# Reading the interface of an ALG13 minibinder

The target is UDP-N-acetylglucosamine transferase subunit ALG13.

Target sequence: MASKYSKTGKGVFITVGTTAFDDLITALLVPSIITQLHGLGFNEIRVQYGKGKDVYDAAFTPEFKSTVNETRMSIAGFEYEESSRITELIKEADLIISHAGSGTILDALRYQKAIIVVPNESLMDNHQAELANEMSKQKYVIRGKLDQFAENITQAQSYRFKHFPRTGSKKFVEVLEDEIEKAEKDKMYGEG

Starting binder: MRAVLDRLMRELGQPEESIPIQILIFMDEADEALETVTDPKTRKALREFRAVLDRELERVARAR

Predicted structure:
């Protein structure tokens, strides 16, 4: 049986932003998910664990470490990075699994990335859930669930994500500049 | 800035996109414009408008 030559590895970026979303970390950093990702051709995982360093560290049980070693998975985590670096990680990733932060969603859509979005529904002010639901209805994201990541990851491999419209900024800037000019004319007439 | 948003929704809004998604599209357009526009007054307005869009997205998402 002829050996396939080594493929360029694929990357997963897992992020909870700067928040605490321990359940997302504990649901994803398990041997079965590592094995699944390996089987799909992923060899790199980057984890922004935010306030969840303790659960990130605790995920590295002997079984998890053994699975990571056997699959040769490159996994590294961090609490915080500058937004430009986060954008670079999103651009380099082939799959993003994220809390429903609007900045992460915008970057993923801008760079046409496959993204699974999981709102932290335990938060009292859960704008993330409402945005995630709307984006999922419109096929821009996969709305993930903590107990369905294996299915969500499989779905993401063949999902037809709707692409973010590329309308160009020229007309947008023209409208903005026109409204600024109108406001300046109003000031010139008023003493205000 | 409300007037800018109202006009953008009227003139550039896509009728089949929901309001939260249209706001995200405008956020992307403002960010793209900041990469190329050099006029300081326009850049200041873009940054201010980008902040308005952030707040409006939160408001609209919460109301749903």
């Amino acid at each position: 049986m002829a050996s396939k030559y080594s493929k360029t590895g694929k990357g997963v970026f897992i992020t909870v932003g700067t928040t605490a979303f321990d359940d997302l970390i504990t649901a994803l950093l398990v041997p079965s998910i590592i094995t699944q990702l390996h089987g799909l051709g992923f060899n790199e995982i980057r984890v922004q664990y935010g306030k969840g360093k303790d659960v990130y560290d605790a995920a590295f049980t002997p079984e998890f470490k053994s699975t990571v070693n056997e699959t040769r998975m490159s996994i590294a985590g961090f609490e915080y990075e500058e937004s430009s670096r986060i954008t670079e990680l999103i651009k380099e990733a082939d799959l993003i699994i994220s809390h429903a932060g609007s900045g992460t969603i915008l970057d993923a859509l801008r760079y046409q990335k496959a993204i699974i979005v999981v709102p932290n529904e335990s938060l009292m002010d859960n704008h993330q859930a409402e945005l995630a639901n709307e984006m999922s209805k419109q096929k821009y994201v996969i709305r993930g669930k903590l107990d369905q990541f294996a299915e969500n990851i499989t779905q993401a491999q063949s999902y037809r994500f709707k692409h973010f419209p590329r309308t160009g900024s020229k007309k947008f800037v023209e409208v903005l500049e026109d409204e600024i000019e109108k406001a300046e004319k109003d000031k010139m007439y008023g003493e205000g | 800035m409300r007037a800018v948003l109202d006009r953008l929704m009227r003139e550039l809004g896509q009728p089949e996109e929901s309001i939260p998604i249209q706001i995200l599209i405008f956020m992307d357009e403002a960010d793209e414009a900041l990469e190329t526009v050099t006029d300081p007054k326009t850049r200041k307005a873009l940054r201010e408008f980008r902040a308005v869009l952030d707040r409006e997205l939160e408001r609209v998402a919460r109301a749903r």

Every structure and outcome here is a computer prediction, with nothing measured in a lab.

## Helix 1 and the following loop

Q: Binder loop residue E17 hydrogen-bonds to target Y140 and forms a salt bridge with target K162. What is the verdict on E17Q?

A: Indifferent: predicted binding hardly moves, so the start remains the working design. Q17 keeps only the hydrogen bond. The salt bridge may be dispensable, or offset by new contacts from binder E29.

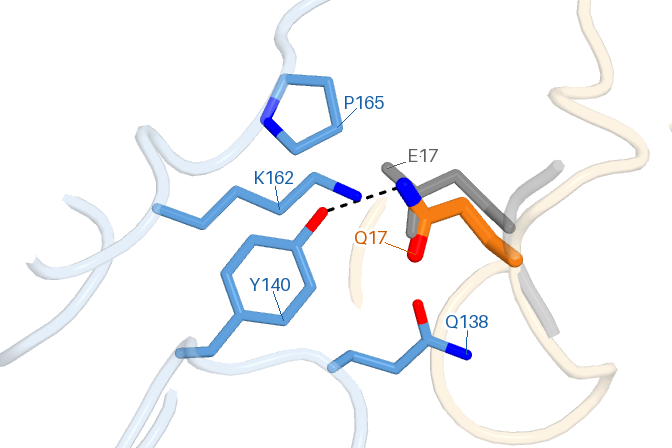
E17Q, with the old side chain gray, the new one orange, and target residues including Y140 and K162 blue. Only one of the repeated predictions is pictured each time, with dashes for its possible hydrogen bonds; the discussion ignores those that don't recur across predictions.

Q: Binder R7, in helix 1, lies against target V175 and forms salt bridges with target D178 and E179. What would you expect from R7N?

A: Expect weaker binding; R7 stays. N7 reaches only E179, with which it hydrogen-bonds. Asparagine is probably too short to cover this stretch of the target's helix.

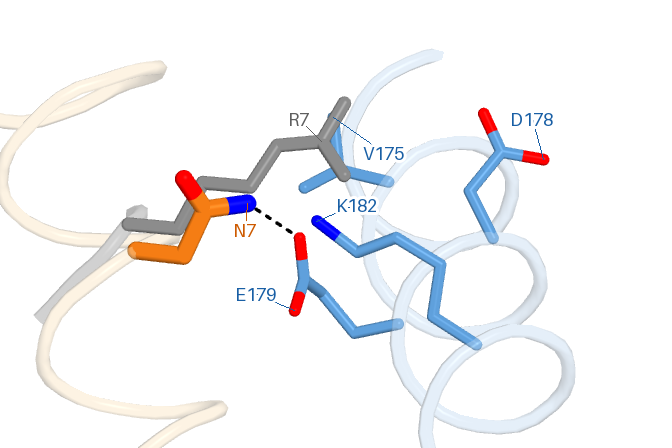
R7N beside target V175, D178 and E179.

## Around target H127 to Y140

Q: Binder I21, in helix 2, nestles among target E134, M135, Q138 and Y140. Does I21T cost any binding?

A: No, it gains predicted binding and joins the working design. T21 still touches Y140 and now hydrogen-bonds to Q138, as does binder S18. A small hydroxyl-bearing side chain seems to suit this partly polar patch.

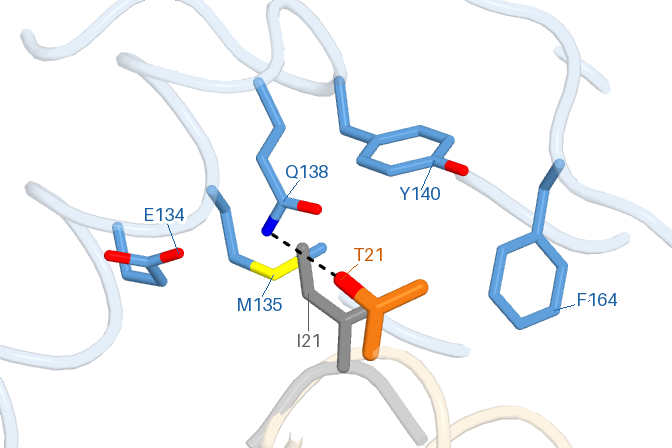
I21T among target E134, M135, Q138 and Y140.

Q: Binder A61, in helix 3, touches target L131. Would A61L give a better binder?

A: Yes, it is predicted to bind better, and the change is kept. L61 contacts target H127 and E130 as well as L131, probably filling space that alanine leaves open.

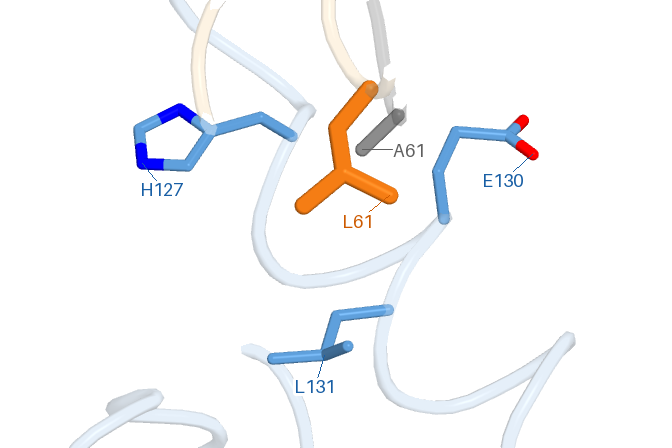
A61L beside target H127, E130 and L131.

## Helix faces and a connecting loop

Q: Binder A45, in helix 3, rests on target L176 and I180. Is A45V expected to keep, gain or lose binding?

A: It is likely to keep it, and is not adopted. V45 touches the same pair, while binder T42 loses its hydrogen bond to target E177. The extra bulk apparently brings no net benefit.

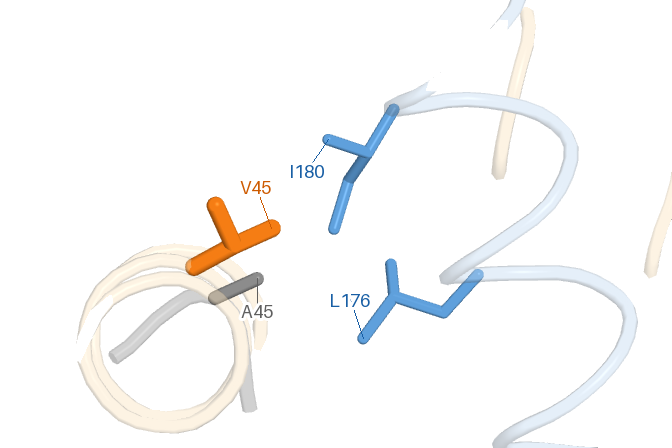
A45V beside target L176 and I180.

Q: Binder loop residue E16 makes no lasting contact with the target. What is the verdict on E16L?

A: Unfavorable: predicted binding weakens, so E16 stays. L16 finds no steady partner either. Binder Q14 loses contact with target P165, but the contacts do not clearly explain the result.

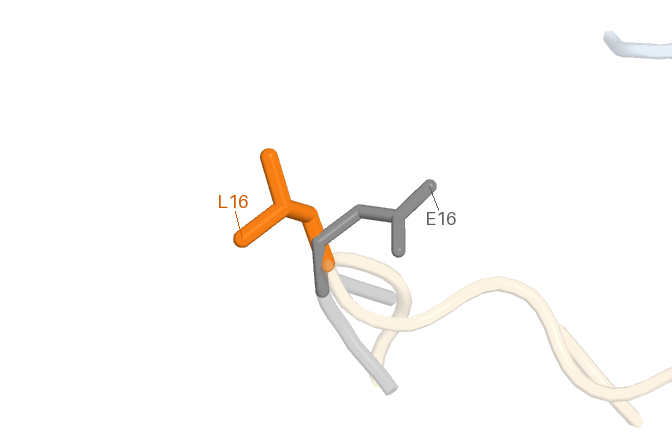
E16L, with no target residue near enough to draw.

Q: Binder I25, in helix 2, sits against target F164 and P165. What would you expect from I25L?

A: Expect roughly unchanged binding; the working design keeps I25. L25 meets the same residues, suggesting that this nonpolar surface accepts either shape.

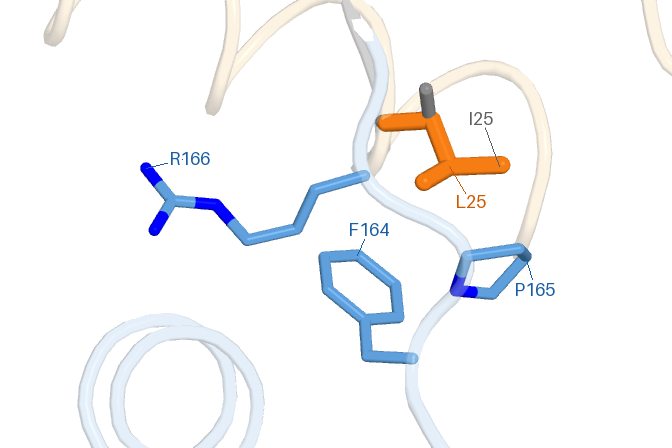
I25L beside target F164 and P165.

## Along the target helix bearing F172

Q: Binder A33, in helix 2, only grazes target S169 and V173. Does A33G cost any binding?

A: No, modelled binding improves, and the change is carried forward. G33 grazes the same residues, so the contacts leave the gain unexplained.

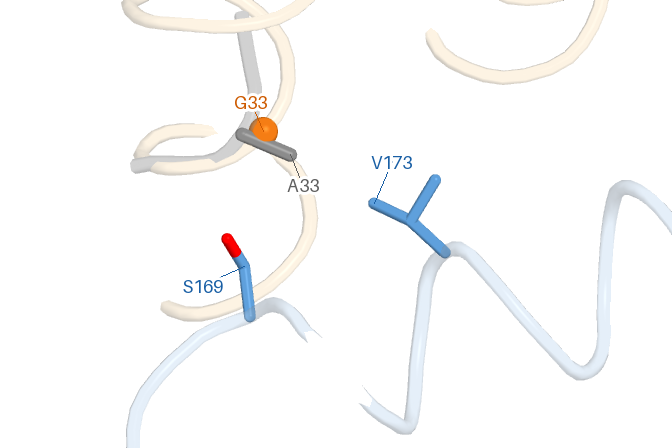
A33G near target S169 and V173.

Q: Binder F26, in helix 2, presses against target F172. Would F26Y give a better binder?

A: No, it is predicted to be a far worse one, and F26 stays. Y26 still meets F172, so the contacts reveal no cause. Its hydroxyl may be costly to bury in nonpolar surroundings.

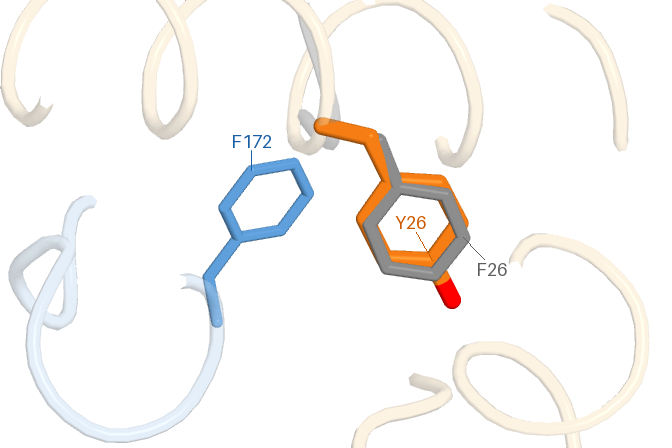
F26Y beside target F172.

Q: In binder helix 3, A45 contacts target L176 and I180, and F49 contacts target F172. Should A45G with F49M keep, gain or lose binding?

A: The pair is predicted to gain binding, and both enter the working design. G45 now only brushes its partners, M49 holds on to F172, and binder M1 reaches L176. A smaller residue and a more flexible one may let the helices settle together, but neither change can be credited alone.

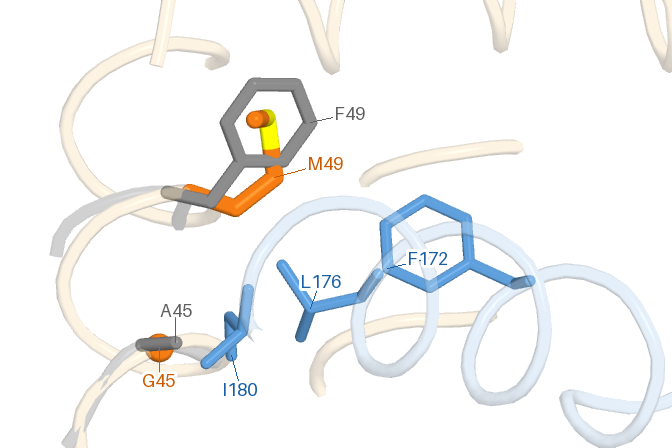
A45G and F49M with target F172, L176 and I180.

## The acidic stretch of helix 2 and the end of helix 3

Q: Binder E32, in helix 2, lies over target G168 and S169. What is the verdict on E32T?

A: Indifferent: computed binding is about the same, and E32 stays. T32 retains only S169, so the G168 contact seems to matter little.

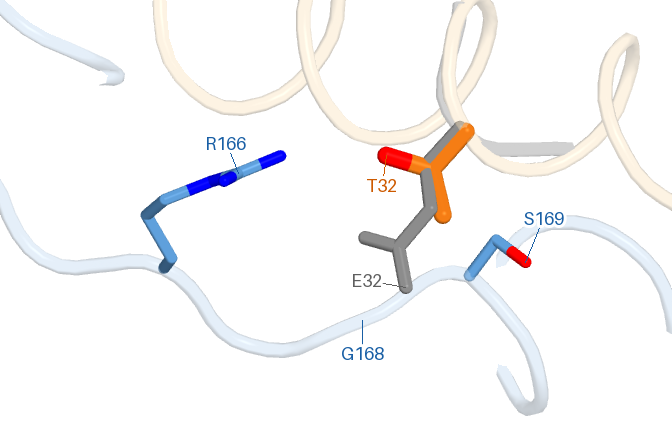
E32T near target R166, G168 and S169.

Q: Binder D31, in helix 2, forms a salt bridge with target R110, while binder L61 touches target E130 and L131. What would you expect from D31Y with L61F?

A: Expect much weaker binding; neither change is kept. Y31 loses the salt bridge and scarcely reaches R110. F61 adds target E134 to its contacts, but binder S18 and T21 lose their hydrogen bonds to target Q138. The lost charge pair, the bulkier ring at 61, or both could be responsible.

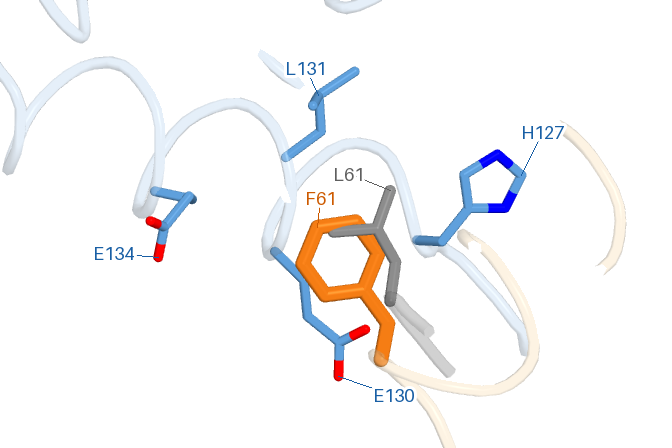
L61F beside target E130, L131 and E134.

Q: Binder E29, in helix 2, hydrogen-bonds to target T167 and touches target S169 and F172. Does E29A cost any binding?

A: No, predicted binding holds, though the working design keeps E29. A29 retains only F172. Binder E32 may compensate, gaining a salt bridge to target R166 and a hydrogen bond to the S169 backbone.

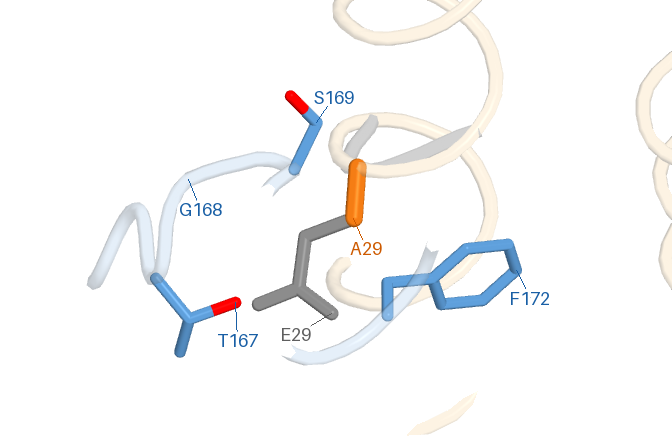
E29A beside target T167, S169 and F172.

## Polar positions across the three helices

Q: Binder R7 still contacts target V175, D178 and E179, and sits near the like charge of target K182. Would R7Q give a better binder?

A: No, the prediction is an equivalent binder, so R7 stays. Q7 loses both salt bridges but touches E179 and, unlike asparagine, V175. Reach therefore seems more important here than charge.

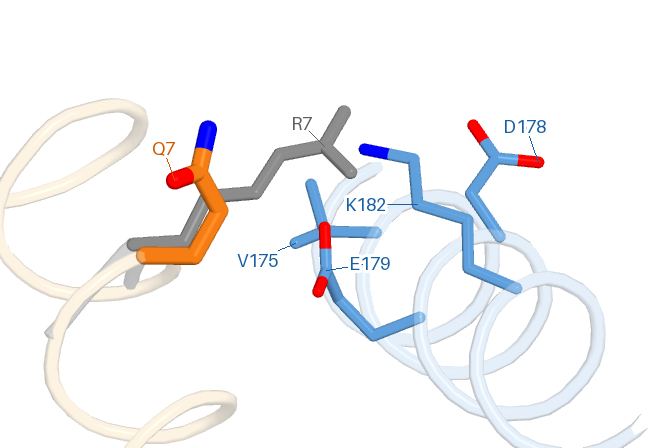
R7Q with target V175, D178, E179 and K182.

Q: Binder T21 hydrogen-bonds to target Q138 and leans on target Y140. Is T21Y expected to keep, gain or lose binding?

A: It is expected to lose a great deal, and T21 stays. Y21 touches Y140 but gives up the hydrogen bond. Since threonine also outranks isoleucine, the site appears to prefer a small polar residue.

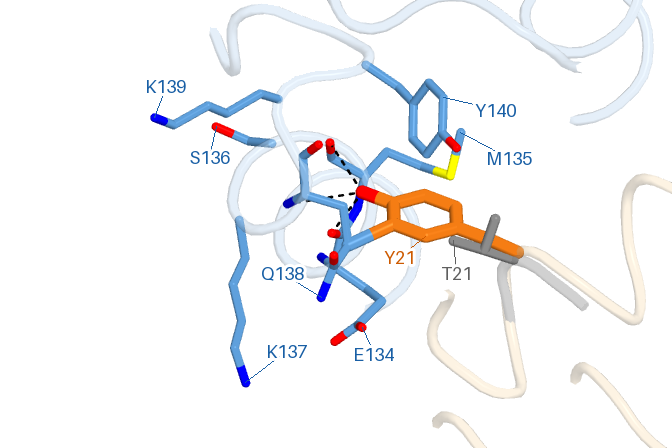
T21Y among target E134, M135, Q138 and Y140.

Q: Binder R50, in helix 3, makes only glancing contact with target L106. What is the verdict on R50W?

A: Strongly unfavorable: predicted binding is far weaker, and the change is dropped. W50 also just skims L106, but binder L24 and M27 both lose their hold on that residue. The large ring may disturb how helix 2 sits.

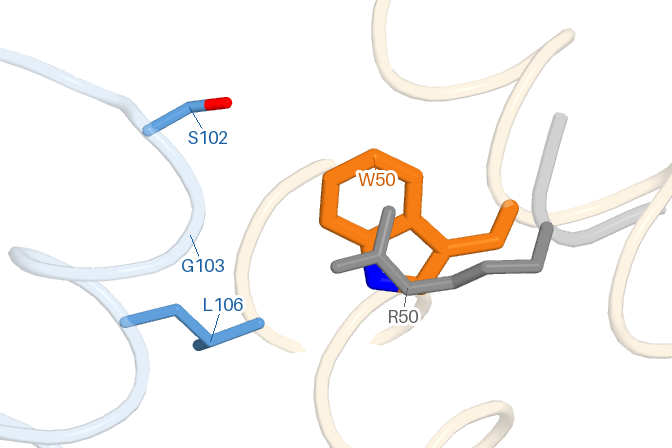
R50W near target S102, G103 and L106.

## What the target wants

The best design carries I21T, A33G, A45G, F49M and A61L, and is predicted to bind far better than the start.

Its sequence: MRAVLDRLMRELGQPEESIPTQILIFMDEADEGLETVTDPKTRKGLREMRAVLDRELERVLRAR

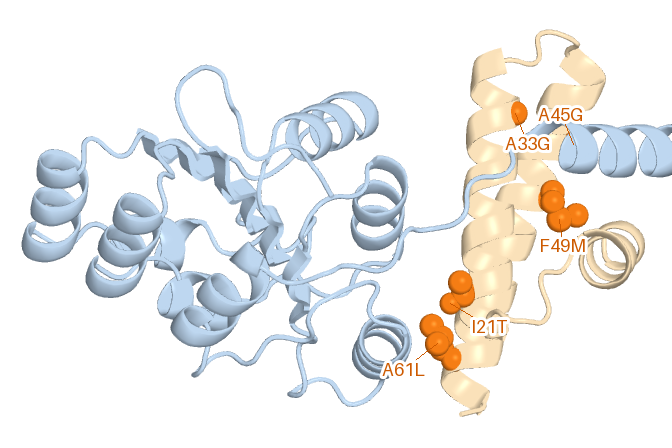
The final complex, with the target pale blue, the binder pale orange, and side chains that differ from the start as orange spheres.

The predictions favor a nonpolar core around target F172, supplied by binder L8, L12, F26, A30, L46, M49 and L53. Beside it, binder L24, I25 and M27 cover the patch formed by target L106, M135, F164 and P165, with leucine serving equally well at 25. Binder D28 and D31 offer acids to target R110, although neither is tested alone.

Around that core, they favor a small hydrogen-bonding residue at binder position 21, leucine over alanine at 61, and a side chain at 7 long enough to reach target V175. Glycine is preferred at binder position 33, as is glycine at 45 paired with methionine at 49. Binder positions 7, 17, 29 and 32 each tolerate losing their charge.

The predictions argue against tyrosine at binder positions 21 and 26, tryptophan at 50, and D31Y combined with L61F, and less severely against asparagine at 7 and leucine at 16. Every design that introduces a new aromatic side chain is predicted to bind far worse.